The target is the ThiamineS protein from Desulfurococcus.

Target sequence: MIKVKVVFIGIIAEAIGTHIEEYSIQENTRLNELLDVIAEKHPFLQEILRNIPLINTYVNGRHVDLNHVLEDNDEVIIAPPFFEGG

Starting binder: SSPKLEEIRRKIKEKGVYPGLLDKLVELVSKFGKDPEEVVVEVTEKLLEMPDASSEEIEEVVREHLEEEPSEETLIIIAQHFFVIVLALRQ

Here is the predicted structure of the unmutated complex.
Amino acid sequence: MIKVKVVFIGIIAEAIGTHIEEYSIQENTRLNELLDVIAEKHPFLQEILRNIPLINTYVNGRHVDLNHVLEDNDEVIIAPPFFEGG
Amino acid sequence: SSPKLEEIRRKIKEKGVYPGLLDKLVELVSKFGKDPEEVVVEVTEKLLEMPDASSEEIEEVVREHLEEEPSEETLIIIAQHFFVIVLALRQ
């Protein structure tokens, strides 16, 4: 098990009511798999992600893609784009 | 708080949205007019009638209900809060 810190930005943080959470996940977990774990804890986040498809994700301050493999003590930032709803 | 605003709060909470998002929206709107709770209710009700509204259409509805003009960035933030609320109410 590894620990990762997830920081939520903007409307995402406002919608779920917290700016930061810690997750215990298996070694070799990819970022897209972590997003699924987060969505299980915060079900409405999945509806937001379906309707705001250009989420920016960062690990330790670097923009990463969804296949990025997470490491122990990583800091994951999940941020919305500018508003593009509709 | 008005009865309509409290109904919105309960409904979004039932859908898994943090209800403080509504309080933040009221606070944001209050910077641009005197009746922020009425504005929040009226814009929400209008947007519920517009299921296919674009982001630009949402922003225009918001702007039409404000007494003072926000910056473009602030208008986008306000519109995002309305979008999430309306999305929750449609679920």

Every structure and every change in binding described here is a computational prediction, not a measurement.

## Round 1

L21K, Q80M, H81R and F83Y together give a large predicted regression from the starting binder. Originally, binder Leu21 lies against target Glu14 and Ala15, Gln80 and His81 meet target Ile11, and binder Phe83 touches target Asn51 and Ile52. The variant has no reliable placement. Adding charge around the greasy Ile11 and Ala15 may be costly.

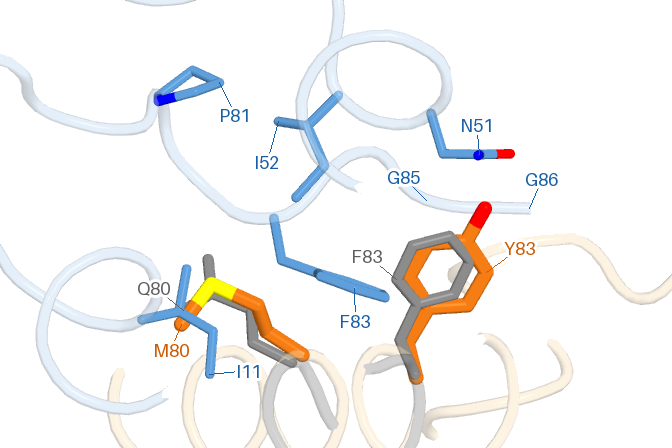
Q80M and F83Y, overlaid on the earlier pose near target Ile11, Asn51 and Ile52, with old side chains gray, new ones orange and target residues blue. In every panel, a dashed line is a polar contact in that particular model; only those that persist from model to model count as bonds in the text.

## Round 2

With L21D, A53H, S54G and I58L, binding is probably far looser, and the docking becomes uncertain. Of these binder positions, only 21 had steady target contact. Aspartate there would put a negative charge beside target Glu14, a plausible penalty.

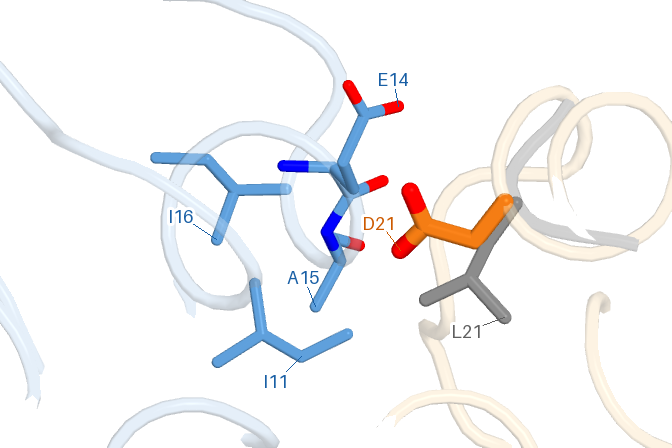
L21D, overlaid on the earlier pose beside target Ile11, Glu14 and Ala15.

## Round 3

Carrying L21V, I76R, H81V and A88V, the binder is predicted to bind much worse, with no dependable pose. The shorter valines at 21 and 81 may fall short of target Ala15 and Ile11, while Val88 could crowd target Phe44, which alanine contacted.

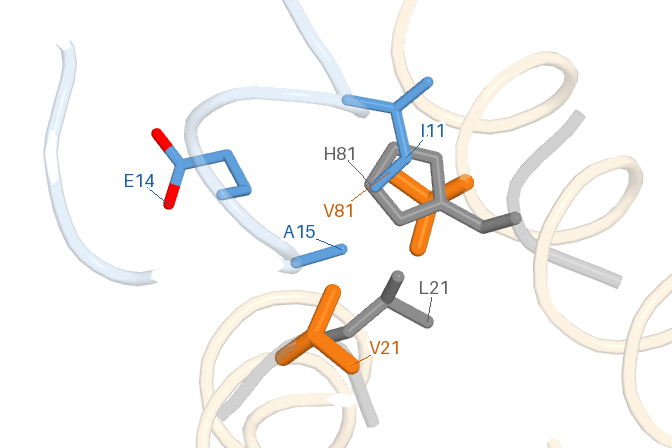
L21V and H81V near target Ile11, Glu14 and Ala15.

## Round 4

L21M with K24D is a predicted regression, though a milder one, and its placement is unresolved. Methionine keeps binder position 21 hydrophobic. Binder Lys24 only grazed target Glu14, but aspartate would bring like charges together.

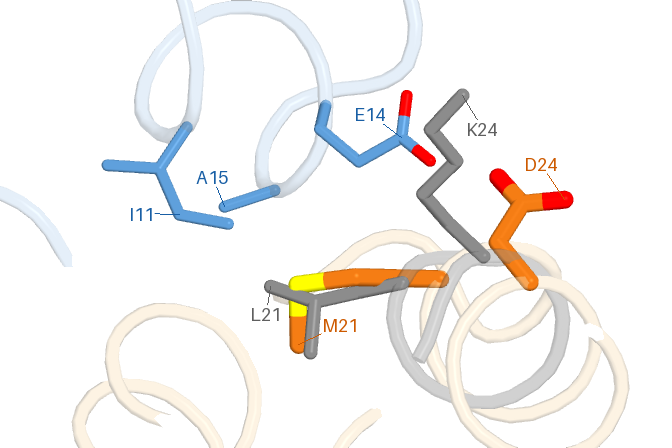
L21M and K24D near target Ile11, Glu14 and Ala15.

## Round 5

A53V, S55D, E59L and I76V probably loosen binding greatly, leaving no trustworthy pose. None of the original residues held a steady target contact, so the contacts do not explain this. The starting binder remains the current lead.

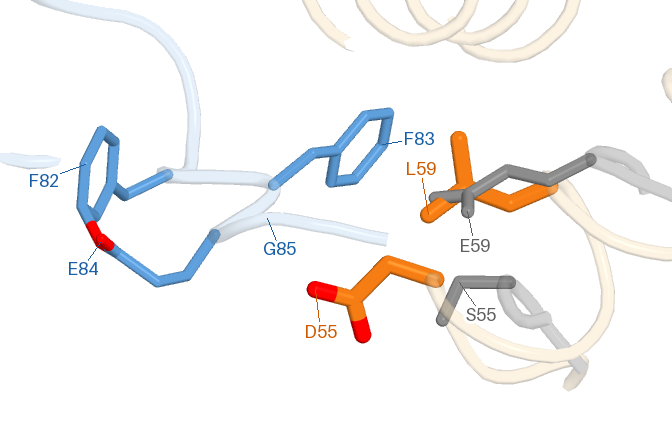
S55D and E59L, shown with target Phe82, Phe83 and Glu84.

## Round 6

With I76W and L87R, the binder is expected to bind far worse and cannot be docked reliably. Binder Leu87 lay across target Phe44, Glu47 and Asn51. Arginine might seem a partner for Glu47, but it may sacrifice the nonpolar fit against Phe44. The bulky Trp76 could also contribute.

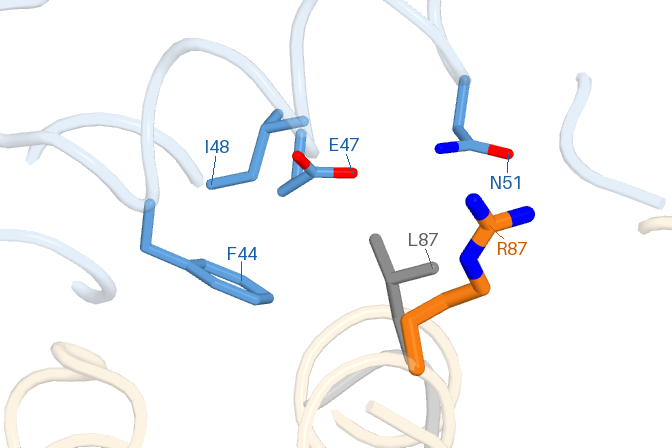
L87R, overlaid on the earlier pose beside target Phe44, Glu47 and Asn51.

## Round 7

Y18F with L87Y is a large computed regression, with uncertain geometry. Binder Tyr18 touched target Ile16 and Gly17 and made a backbone-to-backbone hydrogen bond with Ala15. Phenylalanine could keep that bond, so I suspect the tyrosine at 87, although the mutations are not separated.

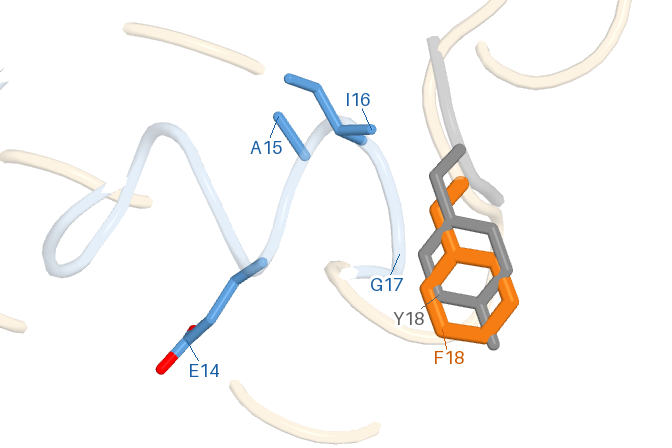
Y18F beside target Ala15, Ile16 and Gly17.

## Round 8

L22V, E73R, T74Q and H81F probably tighten binding, and this variant becomes the current lead. Binder Phe81 keeps histidine's contact with target Ile11 and extends to Glu14, and its nonpolar ring should suit isoleucine well. Arg73 donates a hydrogen bond to the backbone of target Phe83, where glutamate had no steady contact. Positions 22 and 74 still make no lasting contact.

Elsewhere, binder Val17 gains target Ala15 and Lys24 settles against Glu14, while Tyr18 loses Ile16. Phe81 and Arg73 are plausible contributors, but neither is isolated.

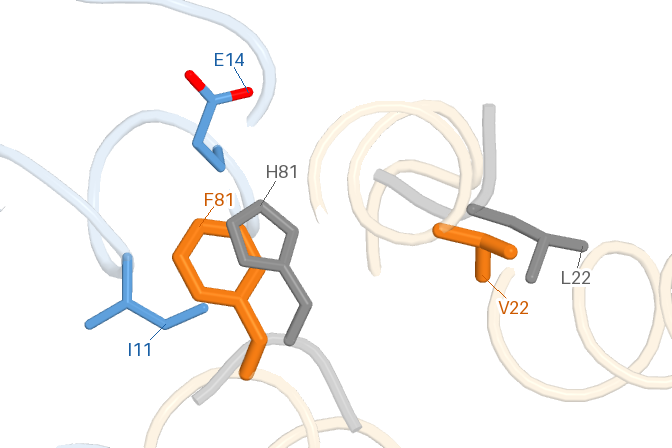
H81F and L22V, shown with target Ile11 and Glu14.

## Round 9

Carrying L21F, G33S, L75V and V84M, the binder is predicted to bind much worse than the current lead. Binder Phe21 keeps leucine's contacts with target Ile11, Glu14 and Ala15, and Met84 adds target Phe44 to valine's Ile11 and Ile48. Positions 33 and 75 stay out of steady contact.

Binder Lys24 even gains a salt bridge to target Glu14, and Tyr18 and Gln80 add contacts, though Leu87 loses target Glu47. These changes do not explain the drop, and they show that added contacts need not mean a better fit.

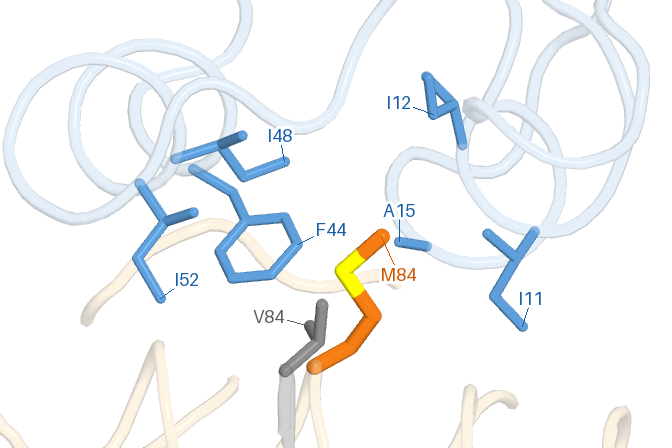
V84M among target Ile11, Phe44 and Ile48.

## Round 10

R73E with Q80G is a large predicted regression, without a credible pose. Binder Arg73 and Gln80 hydrogen-bonded to the backbone of target Phe83 and Phe82, respectively, and Gln80 also touched Ile11. Neither replacement has a side-chain donor, and glycine may also destabilize the binder's fifth helix.

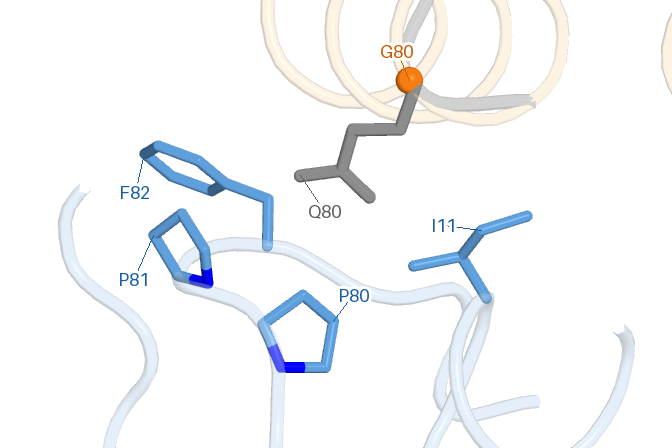
Q80G, overlaid on the earlier pose near target Ile11, Pro81 and Phe82.

## Round 11

L21F with L87A is probably far looser than the current lead, and its placement is uncertain. Alanine removes most of the binder side chain that spanned target Phe44, Glu47 and Asn51. Phenylalanine at 21 has now appeared in two poor variants, hinting that the site by target Ala15 prefers leucine's shape.

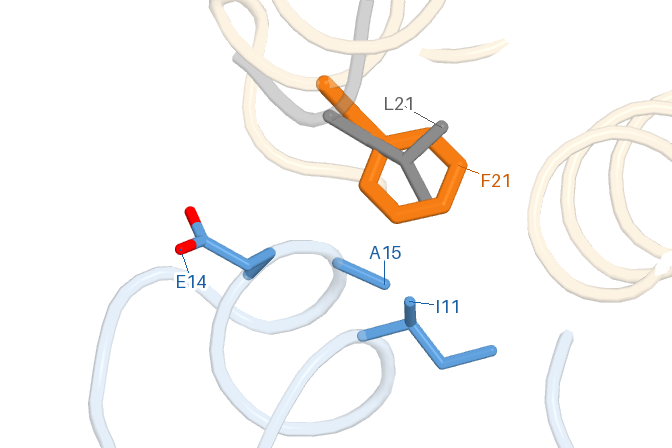
L21F beside target Ile11, Glu14 and Ala15.

## Round 12

Carrying Q80R and F83L, the binder is predicted to bind better, and both mutations enter the current lead. Binder Arg80 keeps target Ile11, reaches Ile52 and Pro81, and moves the hydrogen bond from the backbone of Phe82 to that of Pro81. Binder Leu83 keeps target Asn51 but gives up Ile52, so the smaller side chain may make room for position 80.

Binder Arg73 also gains a salt bridge to target Glu84, while Leu87 loses target Phe44 and Glu47.

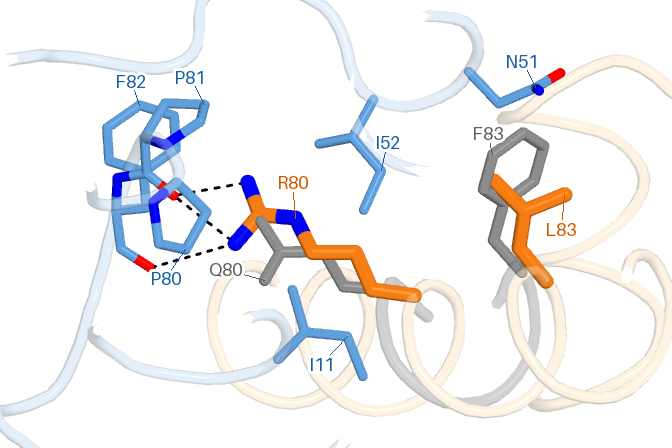
Q80R and F83L near target Ile11, Asn51, Ile52 and Pro81.

## Round 13

V84T with L87F is a large computed regression, with no settled docking. Threonine is about valine's size but puts a hydroxyl where binder Val84 met target Ile11, probably a poor trade. Phe87 brings a rigid ring to the place where leucine touched target Asn51.

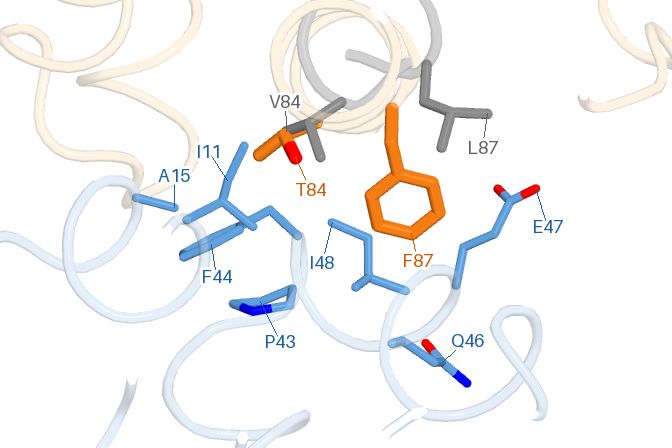
V84T and L87F near target Ile11, Phe44, Glu47 and Ile48.

## Round 14

L83R and L87Y probably weaken binding greatly, and the pose is unreliable. Both binder leucines rested against target Asn51. Although asparagine is polar, these larger, more polar partners may fit its surroundings less well than compact aliphatic ones.

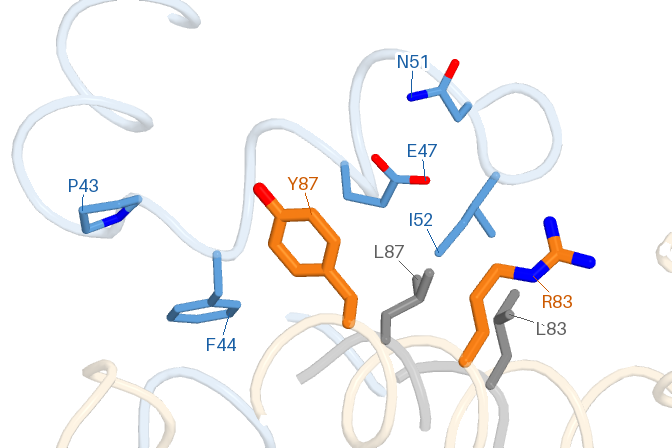
L87Y and L83R near target Phe44, Glu47, Asn51 and Ile52.

## Round 15

With S55L and R80Q, the binder is expected to bind better and becomes the current lead. The restored Gln80 touches target Ile11 and Ile52, leaves Pro81, and hydrogen-bonds to the Phe82 backbone again. Arginine was therefore not essential, and Leu83 may have mattered more in round 12. Binder position 55 has no steady contact before or after, so any effect is presumably indirect.

Target Glu84 trades its salt bridge with binder Arg73 for bridges with Lys24 and Lys31, and binder Ile76 gains target Phe82.

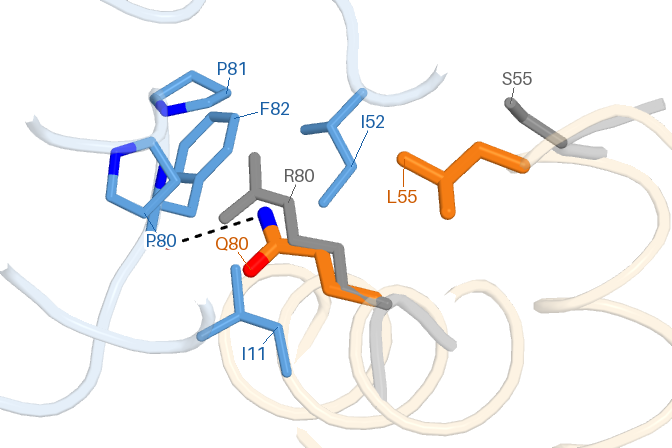
R80Q and S55L, shown with target Ile11, Ile52, Pro81 and Phe82.

## Round 16

L21N with K31E is a large predicted regression from the current lead, with no dependable placement. Asparagine puts an amide where binder Leu21 covered target Ile11, Glu14 and Ala15. Glutamate at 31 would turn the salt bridge with target Glu84 into repulsion. Either could account for the loss.

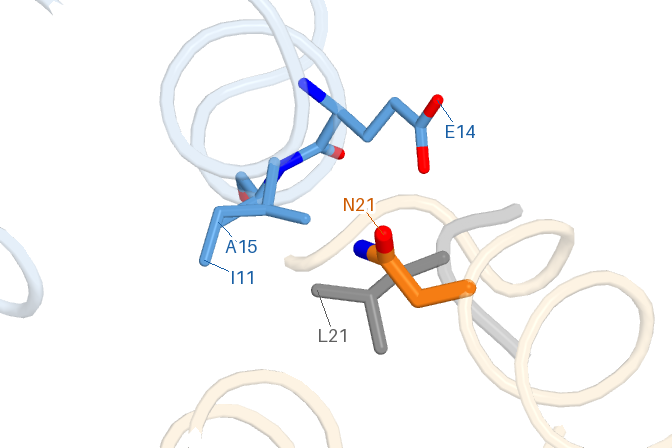
L21N beside target Ile11, Glu14 and Ala15.

## Round 17

K15L with F81N is probably much looser, and its docking is unresolved. Binder Lys15 only brushed target Phe44, whereas Phe81 lay against target Ile11 and Glu14. Replacing that ring with a small polar side chain seems the likelier cause.

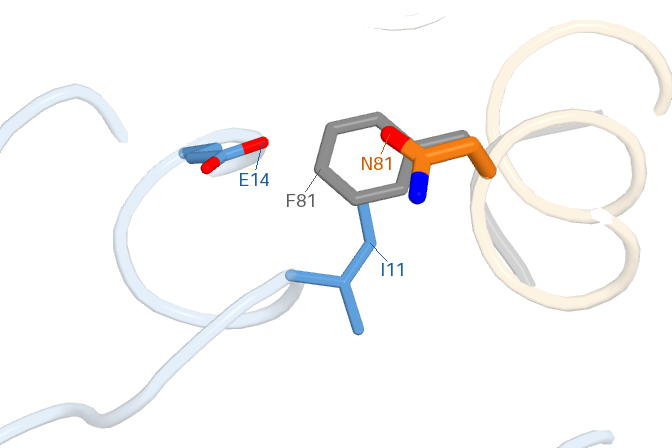
F81N beside target Ile11 and Glu14.

## What this target wants

The best design overall comes from round 15 and carries L22V, S55L, E73R, T74Q, H81F and F83L. It is predicted to bind far better than the starting binder, with a confidently modelled interface.

Final binder: SSPKLEEIRRKIKEKGVYPGLVDKLVELVSKFGKDPEEVVVEVTEKLLEMPDASLEEIEEVVREHLEEEPSERQLIIIAQFFLVIVLALRQ

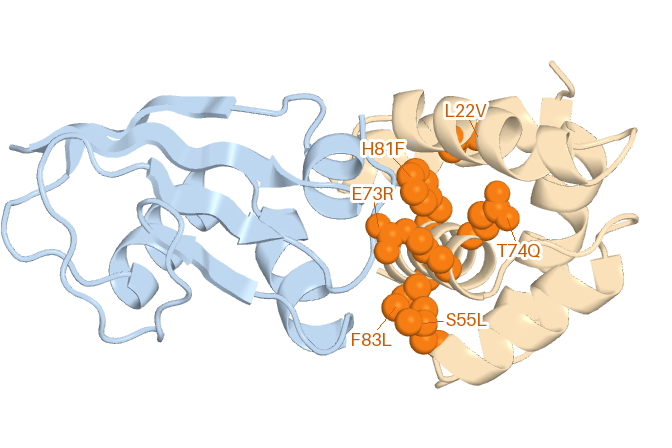
The final complex, with the target pale blue, the binder pale orange and side chains that differ from the start as orange spheres.

The predictions favor a close, mostly nonpolar fit around target Ile11, supplied by binder Leu21, Phe81 and Val84. Binder Val17, Val84 and Ala88 cover target Phe44, leucines at 83 and 87 meet target Asn51, and the Tyr18 backbone hydrogen-bonds to target Ala15.

Along the target's C-terminal loop, they favor hydrogen-bond donors at binder positions 73 and 80, with glutamine at 80 in the best design. Isoleucines at 76 and 77 lie against target Phe82, and lysines at 24 and 31 pair with target Glu84.

They disfavor acidic residues at binder positions 24, 31 and 73, small or charged residues at 81, and glycine at 80. Every variant that replaced Leu21, Val84 or Leu87 was also predicted to bind worse, even with hydrophobic substitutes, suggesting that shape matters as well as chemistry. Since mutations always came in groups, each of these preferences remains an inference.